The target is a DUF1027 domain-containing protein from Mollicutes, possibly just one domain of it: MIEIGNKKFEIVKDYRDGFDEEVFTKKYTGTLDKYNVIVGDISSNLLRLKGFTTKGNKRSSKHVNAIPDYLNEACNYNCPYFIVKRVSD

The starting design is a 91-residue minibinder: SERELRVEKYRRIFDRAIEQARREKGDEAAERLKEIQRAYIEAVRNGEDLDKVKDETVKKMEKEVGNMKRFRALFDVADLSVDVEIEEEQN

Predicted complex (target, then binder):
Amino acid sequence: MIEIGNKKFEIVKDYRDGFDEEVFTKKYTGTLDKYNVIVGDISSNLLRLKGFTTKGNKRSSKHVNAIPDYLNEACNYNCPYFIVKRVSD
Amino acid sequence: SERELRVEKYRRIFDRAIEQARREKGDEAAERLKEIQRAYIEAVRNGEDLDKVKDETVKKMEKEVGNMKRFRALFDVADLSVDVEIEEEQN
Repeated sequence: MIEIGNKKFEIVKDYRDGFDEEVFTKKYTGTLDKYNVIVGDISSNLLRLKGFTTKGNKRSSKHVNAIPDYLNEACNYNCPYFIVKRVSD
Repeated sequence: SERELRVEKYRRIFDRAIEQARREKGDEAAERLKEIQRAYIEAVRNGEDLDKVKDETVKKMEKEVGNMKRFRALFDVADLSVDVEIEEEQN
């Protein structure tokens, strides 16, 4: 369980120990509040966060179905990444 | 059950990977992936740990298709989809 203010997240996947709670919290911004899934990737030793949703158009670049394509472009060679989802309460 | 839902989603991903391999790398590559898929099904039927079997199977298939991170991410998204479906049913 990860908490940022009143928001709670659960780790769905942590590939190659990419997740660090302190770094994630520091990188999290309010622009991510509208998404219920967040993907982090560590390319060139810098964490990058990207928001996705489980709702709406499944073909949208914002839908979780777009995560594989996003990681293919953003995460060179076997780079660490993680996926967290926002949980209720 | 959650196990059955994951097994079904993984099976569909393997089917997609085989079709893509046939288009991009030819029939021989697709047949090699089918052999890997059969081993996955057998291991699941024998009651082996699903996460372990998935990881081993994904590694073998990624060796054949050459796109390790994209292929692995499909399975991670499938796991997420299962969690979302279960959570929505609890509402």

The binder lays its fourth helix across a target helix bearing Val64, Pro68 and Asn72, and strands bearing Val12, Lys13, Tyr15, Tyr81 and Lys85. Target loops at Thr54 and Cys75 to Tyr77 flank the site. All structures and binding effects here are predictions, not experimental results. Each step makes substitutions in the incumbent, the best binder so far, and is judged against it.

What happens when R72Q and D76E are made together? Predicted affinity decreases. In the incumbent, Arg72 rests against target Tyr15, while Asp76 touches target Lys13 and hydrogen-bonds to target Tyr81. The variant cannot be placed reliably, so its contacts offer no explanation.

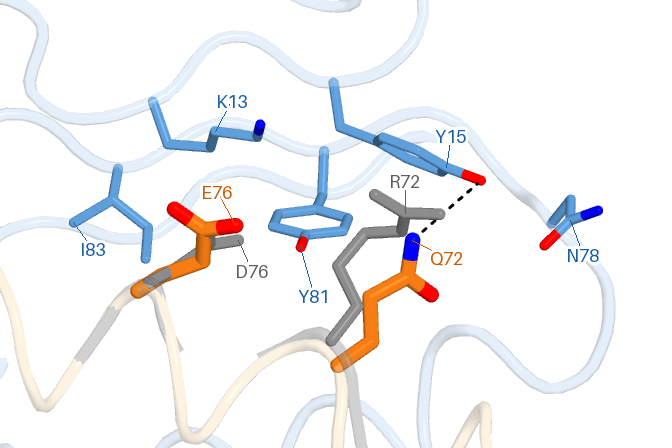
R72Q and D76E near target Lys13, Tyr15 and Tyr81, with old side chains gray, new ones orange and target residues blue. Here and below, any dashes link polar atoms that lie close in one sampled model; some don't hold up in repeat predictions, and the text doesn't count them.

How does V84M fare? It comes out ahead in the prediction and is kept. Valine meets only target Thr54, whereas methionine also reaches target Lys85. The longer side chain probably helps by covering the hydrocarbon part of that lysine.

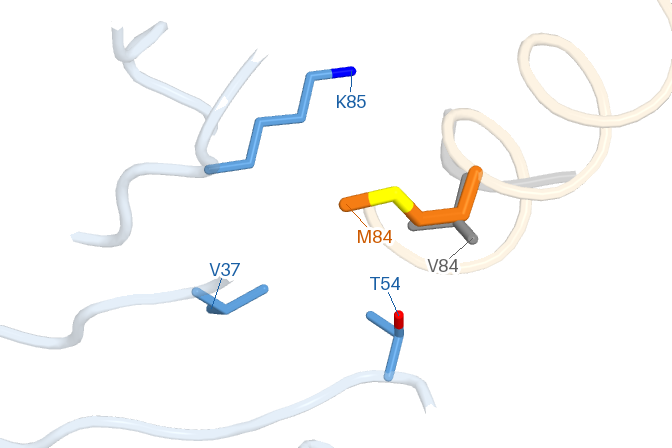
V84M beside target Val37, Thr54 and Lys85.

What about R72S with M84V? The pair is predicted to impair binding. Serine gives up arginine's contact with target Tyr15 and merely grazes target Tyr81, while valine no longer reaches target Lys85. Undoing the previous gain probably contributes, so the cost of serine itself is unclear.

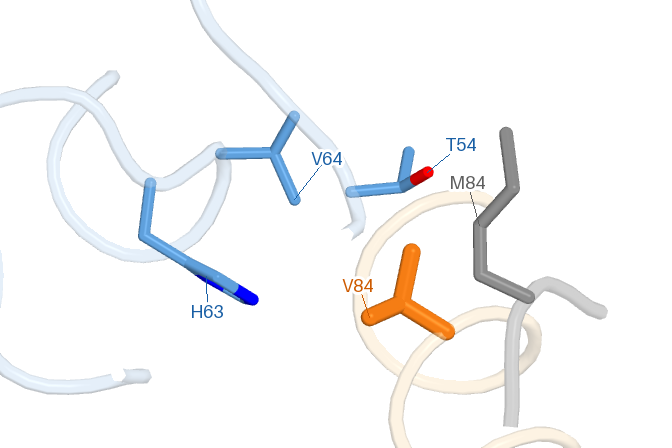
M84V near target Thr54, His63 and Val64, with the old binder laid onto the new pose.

Where do L74I and E87L leave the design? Behind the incumbent in the prediction. Isoleucine touches target Pro68 as leucine does, but binder Leu87 cannot keep glutamate's salt bridge to target Lys85. Binder Val77 also parts from target Val64 and Pro68, and either loss could matter.

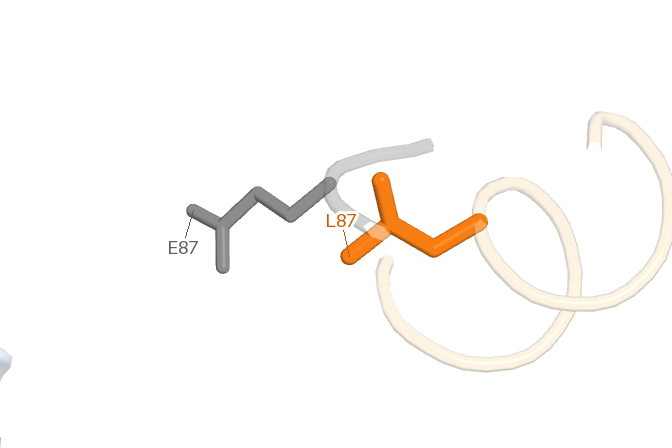
E87L, with the old binder laid onto the new pose and no target residue close enough to draw.

What do M68G and L74M do? Predicted affinity increases, and both are carried forward. Binder Met74 stays against target Pro68, and Gly68 brushes target Tyr77, where the old methionine has no lasting contact. Binder Lys69 now also leans on that tyrosine, and binder Asp51 forms a salt bridge with target Lys13. Removing bulk may let the loop sit closer, although neither substitution is tested alone.

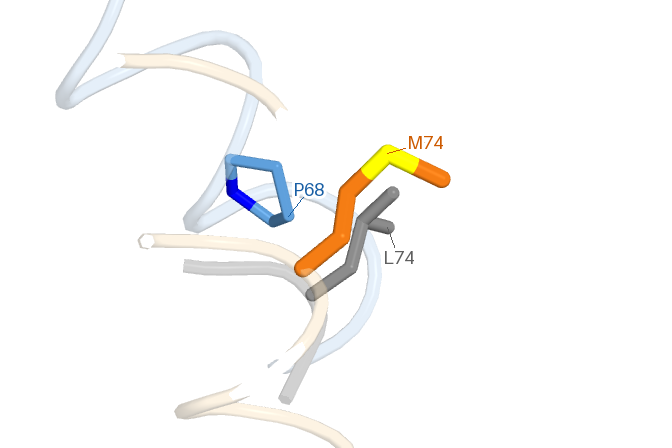
L74M beside target Pro68.

Suppose the step is K69Y with M74Y? This variant comes out behind in the prediction. Binder Lys69 hydrogen-bonds to the backbone of target Asn72 and Cys75 and lies along the adjoining loop; tyrosine finds no stable contact there. Binder Tyr74 still meets target Pro68, but the pose shifts. Losing the lysine's hold is a plausible cause.

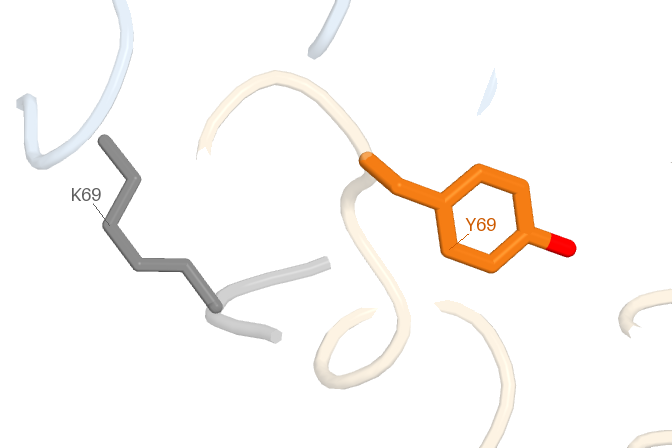
K69Y, with the old binder superimposed on the new pose and no target residue in range.

How about I36Y and F75L? They are predicted to improve binding and join the incumbent. Neither position touches the target consistently, before or after, so the contacts do not explain the gain.

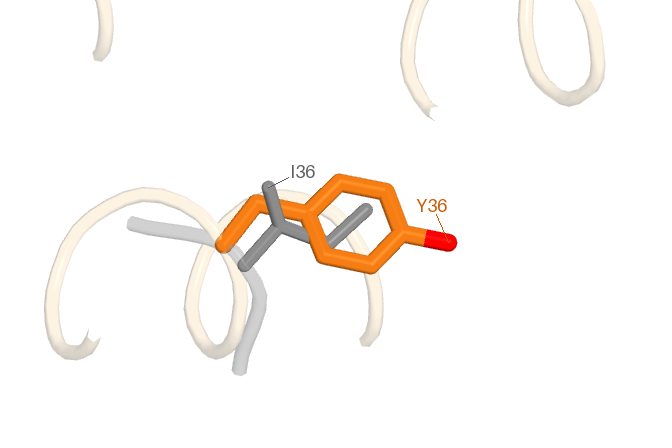
I36Y, with no target residue near enough to show.

What follows from D79N? Predicted affinity decreases. A negative charge disappears, but neither aspartate nor asparagine holds a target contact, which leaves the reason open.

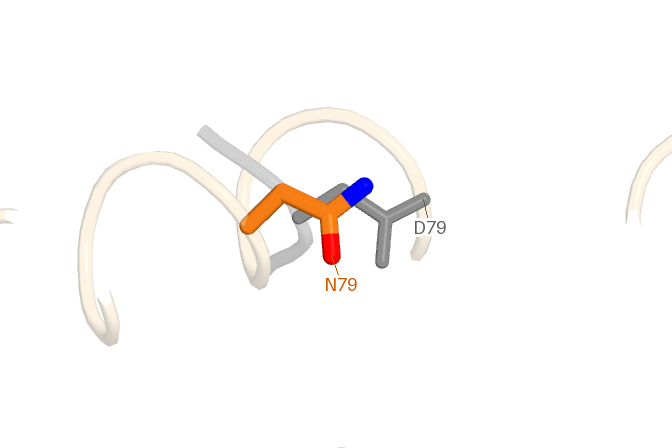
D79N, with no target residue in range.

How does Q20E combined with K69R compare? It falls behind in the prediction. Binder position 20 stays out of the interface. Arginine retains lysine's backbone hydrogen bonds and adds a bond to target Asn72, yet both it and binder Glu62 lose touch with target Tyr77.

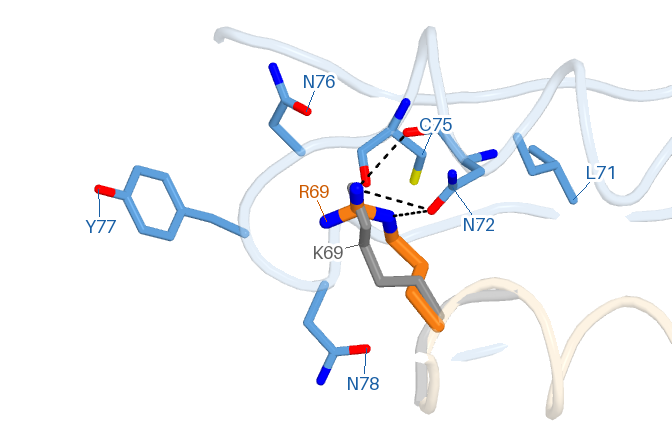
K69R among target Asn72, Cys75, Asn76 and Tyr77.

And K69R alone? It too is predicted to impair binding, so the setback does not require Q20E. The hydrogen bonds persist, but packing against target Asn76 and Tyr77 is lost. Positive charge is apparently insufficient: lysine's slim tip may fit this loop better than arginine's broad guanidinium group or a tyrosine ring.

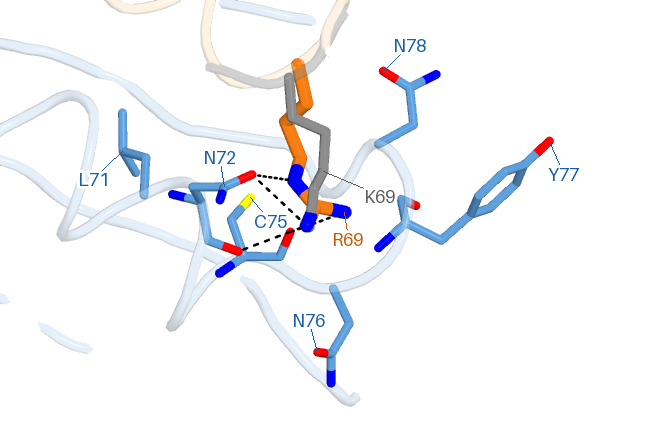
K69R with target Leu71, Asn72 and Cys75 through Asn78.

What comes of Q37E and D83L? Predicted affinity increases, giving a new incumbent. Binder position 37 makes no lasting target contact in either form. At binder position 83, aspartate only skims target Val12 and Lys85, whereas leucine settles against both. That nonpolar packing is the likelier explanation, though the pair shares the credit.

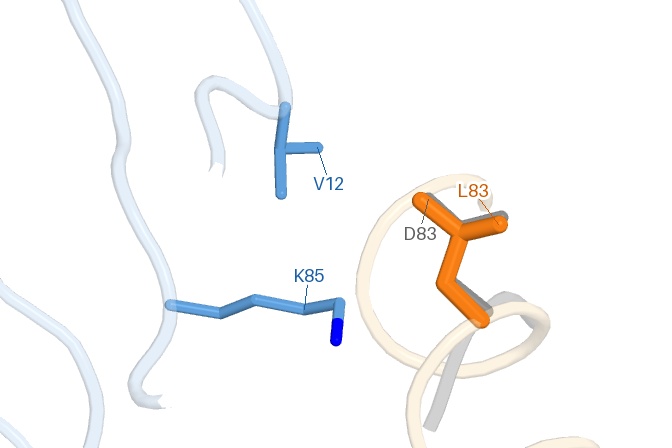
D83L beside target Val12 and Lys85.

What is the effect of V65I with E89A? Predicted binding is about the same, and the incumbent stays. Neither position engages the target steadily. Binder Leu83 loses its contact with target Lys85 at no evident cost.

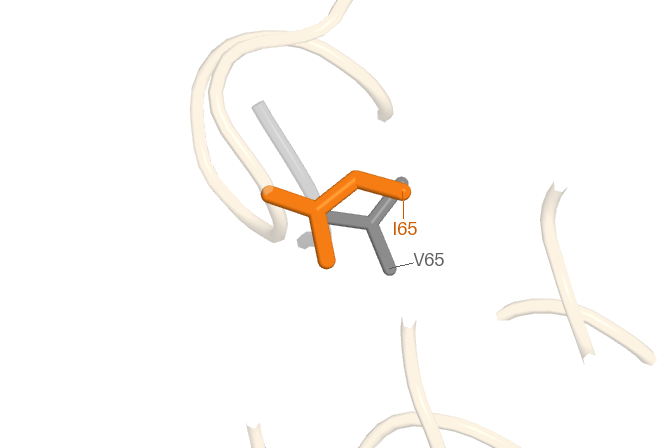
V65I, with no target residue close enough to draw.

How does the design respond to D76M? Predicted affinity decreases sharply. Aspartate's hydrogen bond to target Tyr81 and its contact with target Lys13 give way to methionine packing against target Pro68 and Leu71. The binder shifts, and its Lys69 loses the bond to the backbone of target Cys75. A short polar side chain here probably helps hold the helix in register, which would also fit the earlier setback involving the longer glutamate.

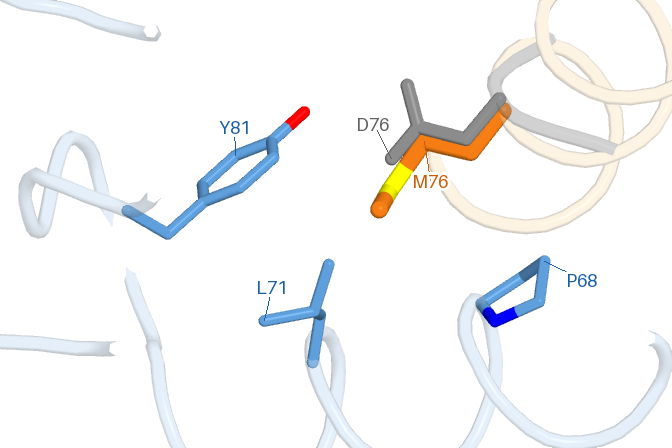
D76M near target Pro68, Leu71 and Tyr81, with the old binder laid onto the new pose.

What if R72N accompanies L83V? The pair comes out behind in the prediction. Asparagine hydrogen-bonds to target Tyr81 but lacks arginine's packing against that ring and target Tyr15. Valine keeps target Lys85 within reach but not target Val12. Both side chains are shorter, and either may cover too little surface.

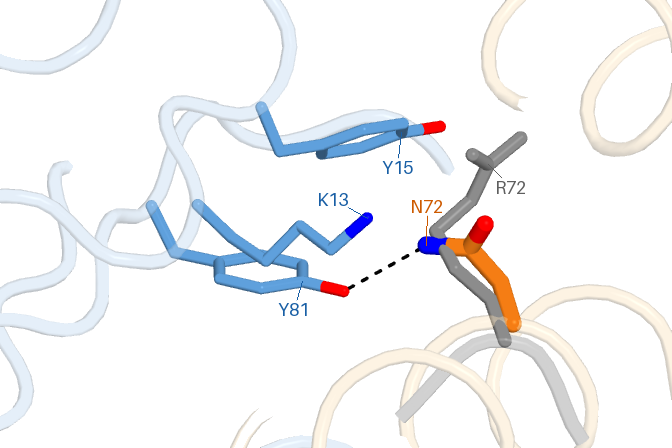
R72N near target Lys13, Tyr15 and Tyr81.

Where do D55H and A73K lead? They are predicted to impair binding severely. Histidine loses only a glancing contact with target Tyr15. Lysine keeps alanine's contacts with target Pro68 and Leu71 and extends to target Tyr81, while binder Lys69 comes away from target Asn72. Crowding by a long, charged side chain is a reasonable suspicion, though A73K is not isolated.

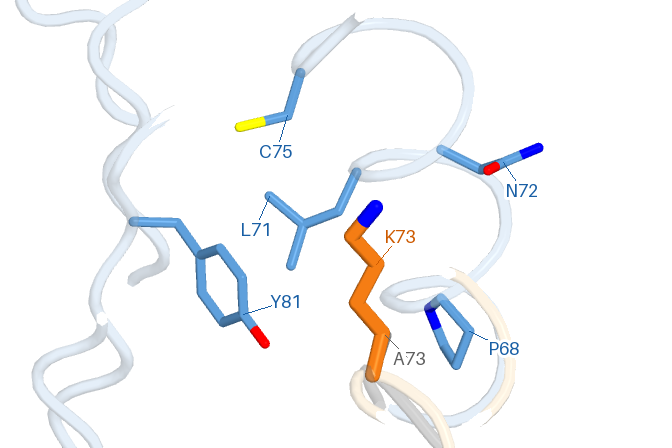
A73K among target Pro68, Leu71, Asn72, Cys75 and Tyr81.

What does M84E bring? The prediction is essentially level, so methionine stays. Glutamate preserves the packing against target Thr54 and Lys85, adding a hydrogen bond to the former and a salt bridge to the latter. Losses elsewhere, including binder Asp51's bridge to target Lys13, may offset these. Taken with valine, this suggests that reach matters more here than charge.

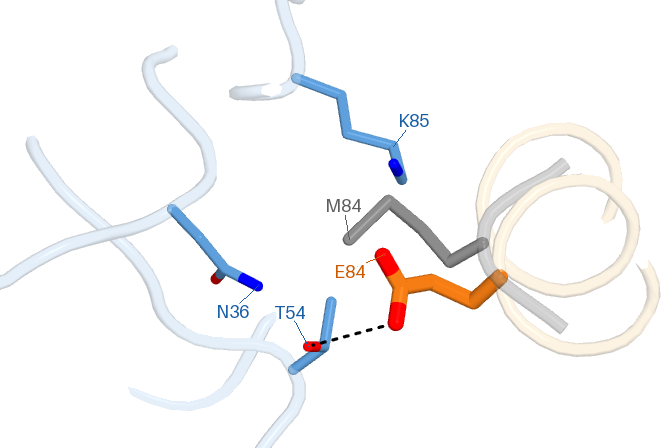
M84E beside target Asn36, Thr54 and Lys85.

How does Q90N turn out? Predicted affinity hardly moves, and the substitution is not kept. Neither amide, near the binder's C-terminus, has a steady partner on the target.

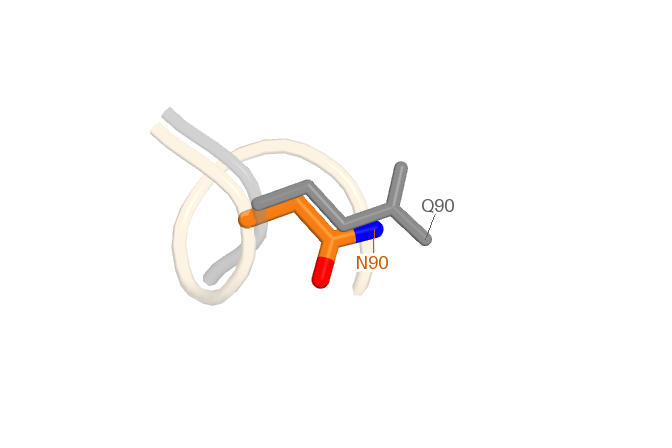
Q90N, with no target residue near enough to show.

What about V7I with R12E? They roughly tie with the incumbent in the prediction and are not adopted. Both lie in the binder's first helix without lasting target contacts, which may be why even a charge reversal is tolerated.

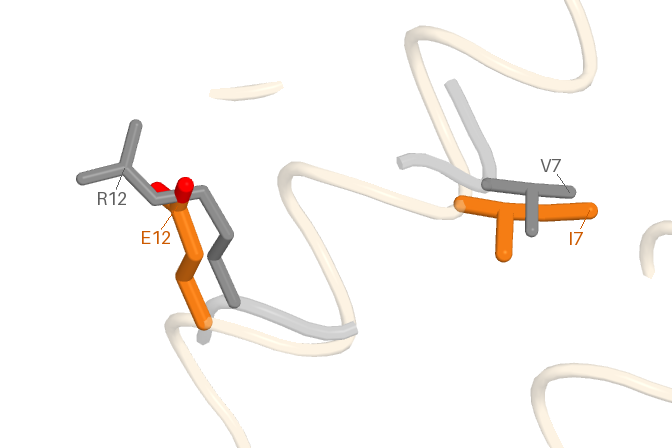
V7I and R12E, with no target residue in range.

The best design overall carries I36Y, Q37E, M68G, L74M, F75L, D83L and V84M. It has a confidently modelled interface and comes out far ahead of the start in the prediction: SERELRVEKYRRIFDRAIEQARREKGDEAAERLKEYERAYIEAVRNGEDLDKVKDETVKKMEKEVGNGKRFRAMLDVADLSVLMEIEEEQN

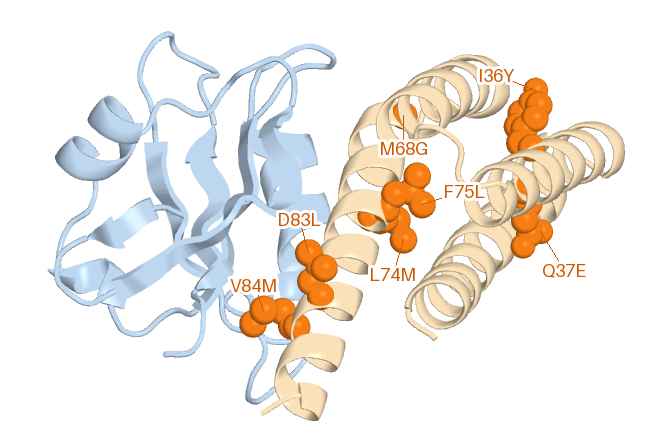
The final complex, with the target pale blue, the binder pale orange and side chains that differ from the start as orange spheres.

What, then, does this target want? The predictions favor an interface carried by the binder's fourth helix, with Lys69 bonding to the target backbone and lying against target Tyr77, and Asp76 bonding to target Tyr81. Single substitutions support both choices. With less certainty, they favor a small binder residue at 73 facing target Pro68 and Leu71, and a long one such as arginine at 72 across target Tyr15 and Tyr81.

Nonpolar binder residues at 74, 77, 80 and 83 cover the target from Pro68 to Val12 and Lys85. Binder position 84 does best in the predictions with enough length to reach that lysine, as methionine or glutamate, while binder Glu87 supplies a salt bridge to it. The predictions argue against arginine at binder position 69, methionine at 76 and, for unclear reasons, asparagine at 79. Paired substitutions also caution against tyrosine at 69, bulk at 73, shorter side chains at 72 or 83, and removing the charge at 87.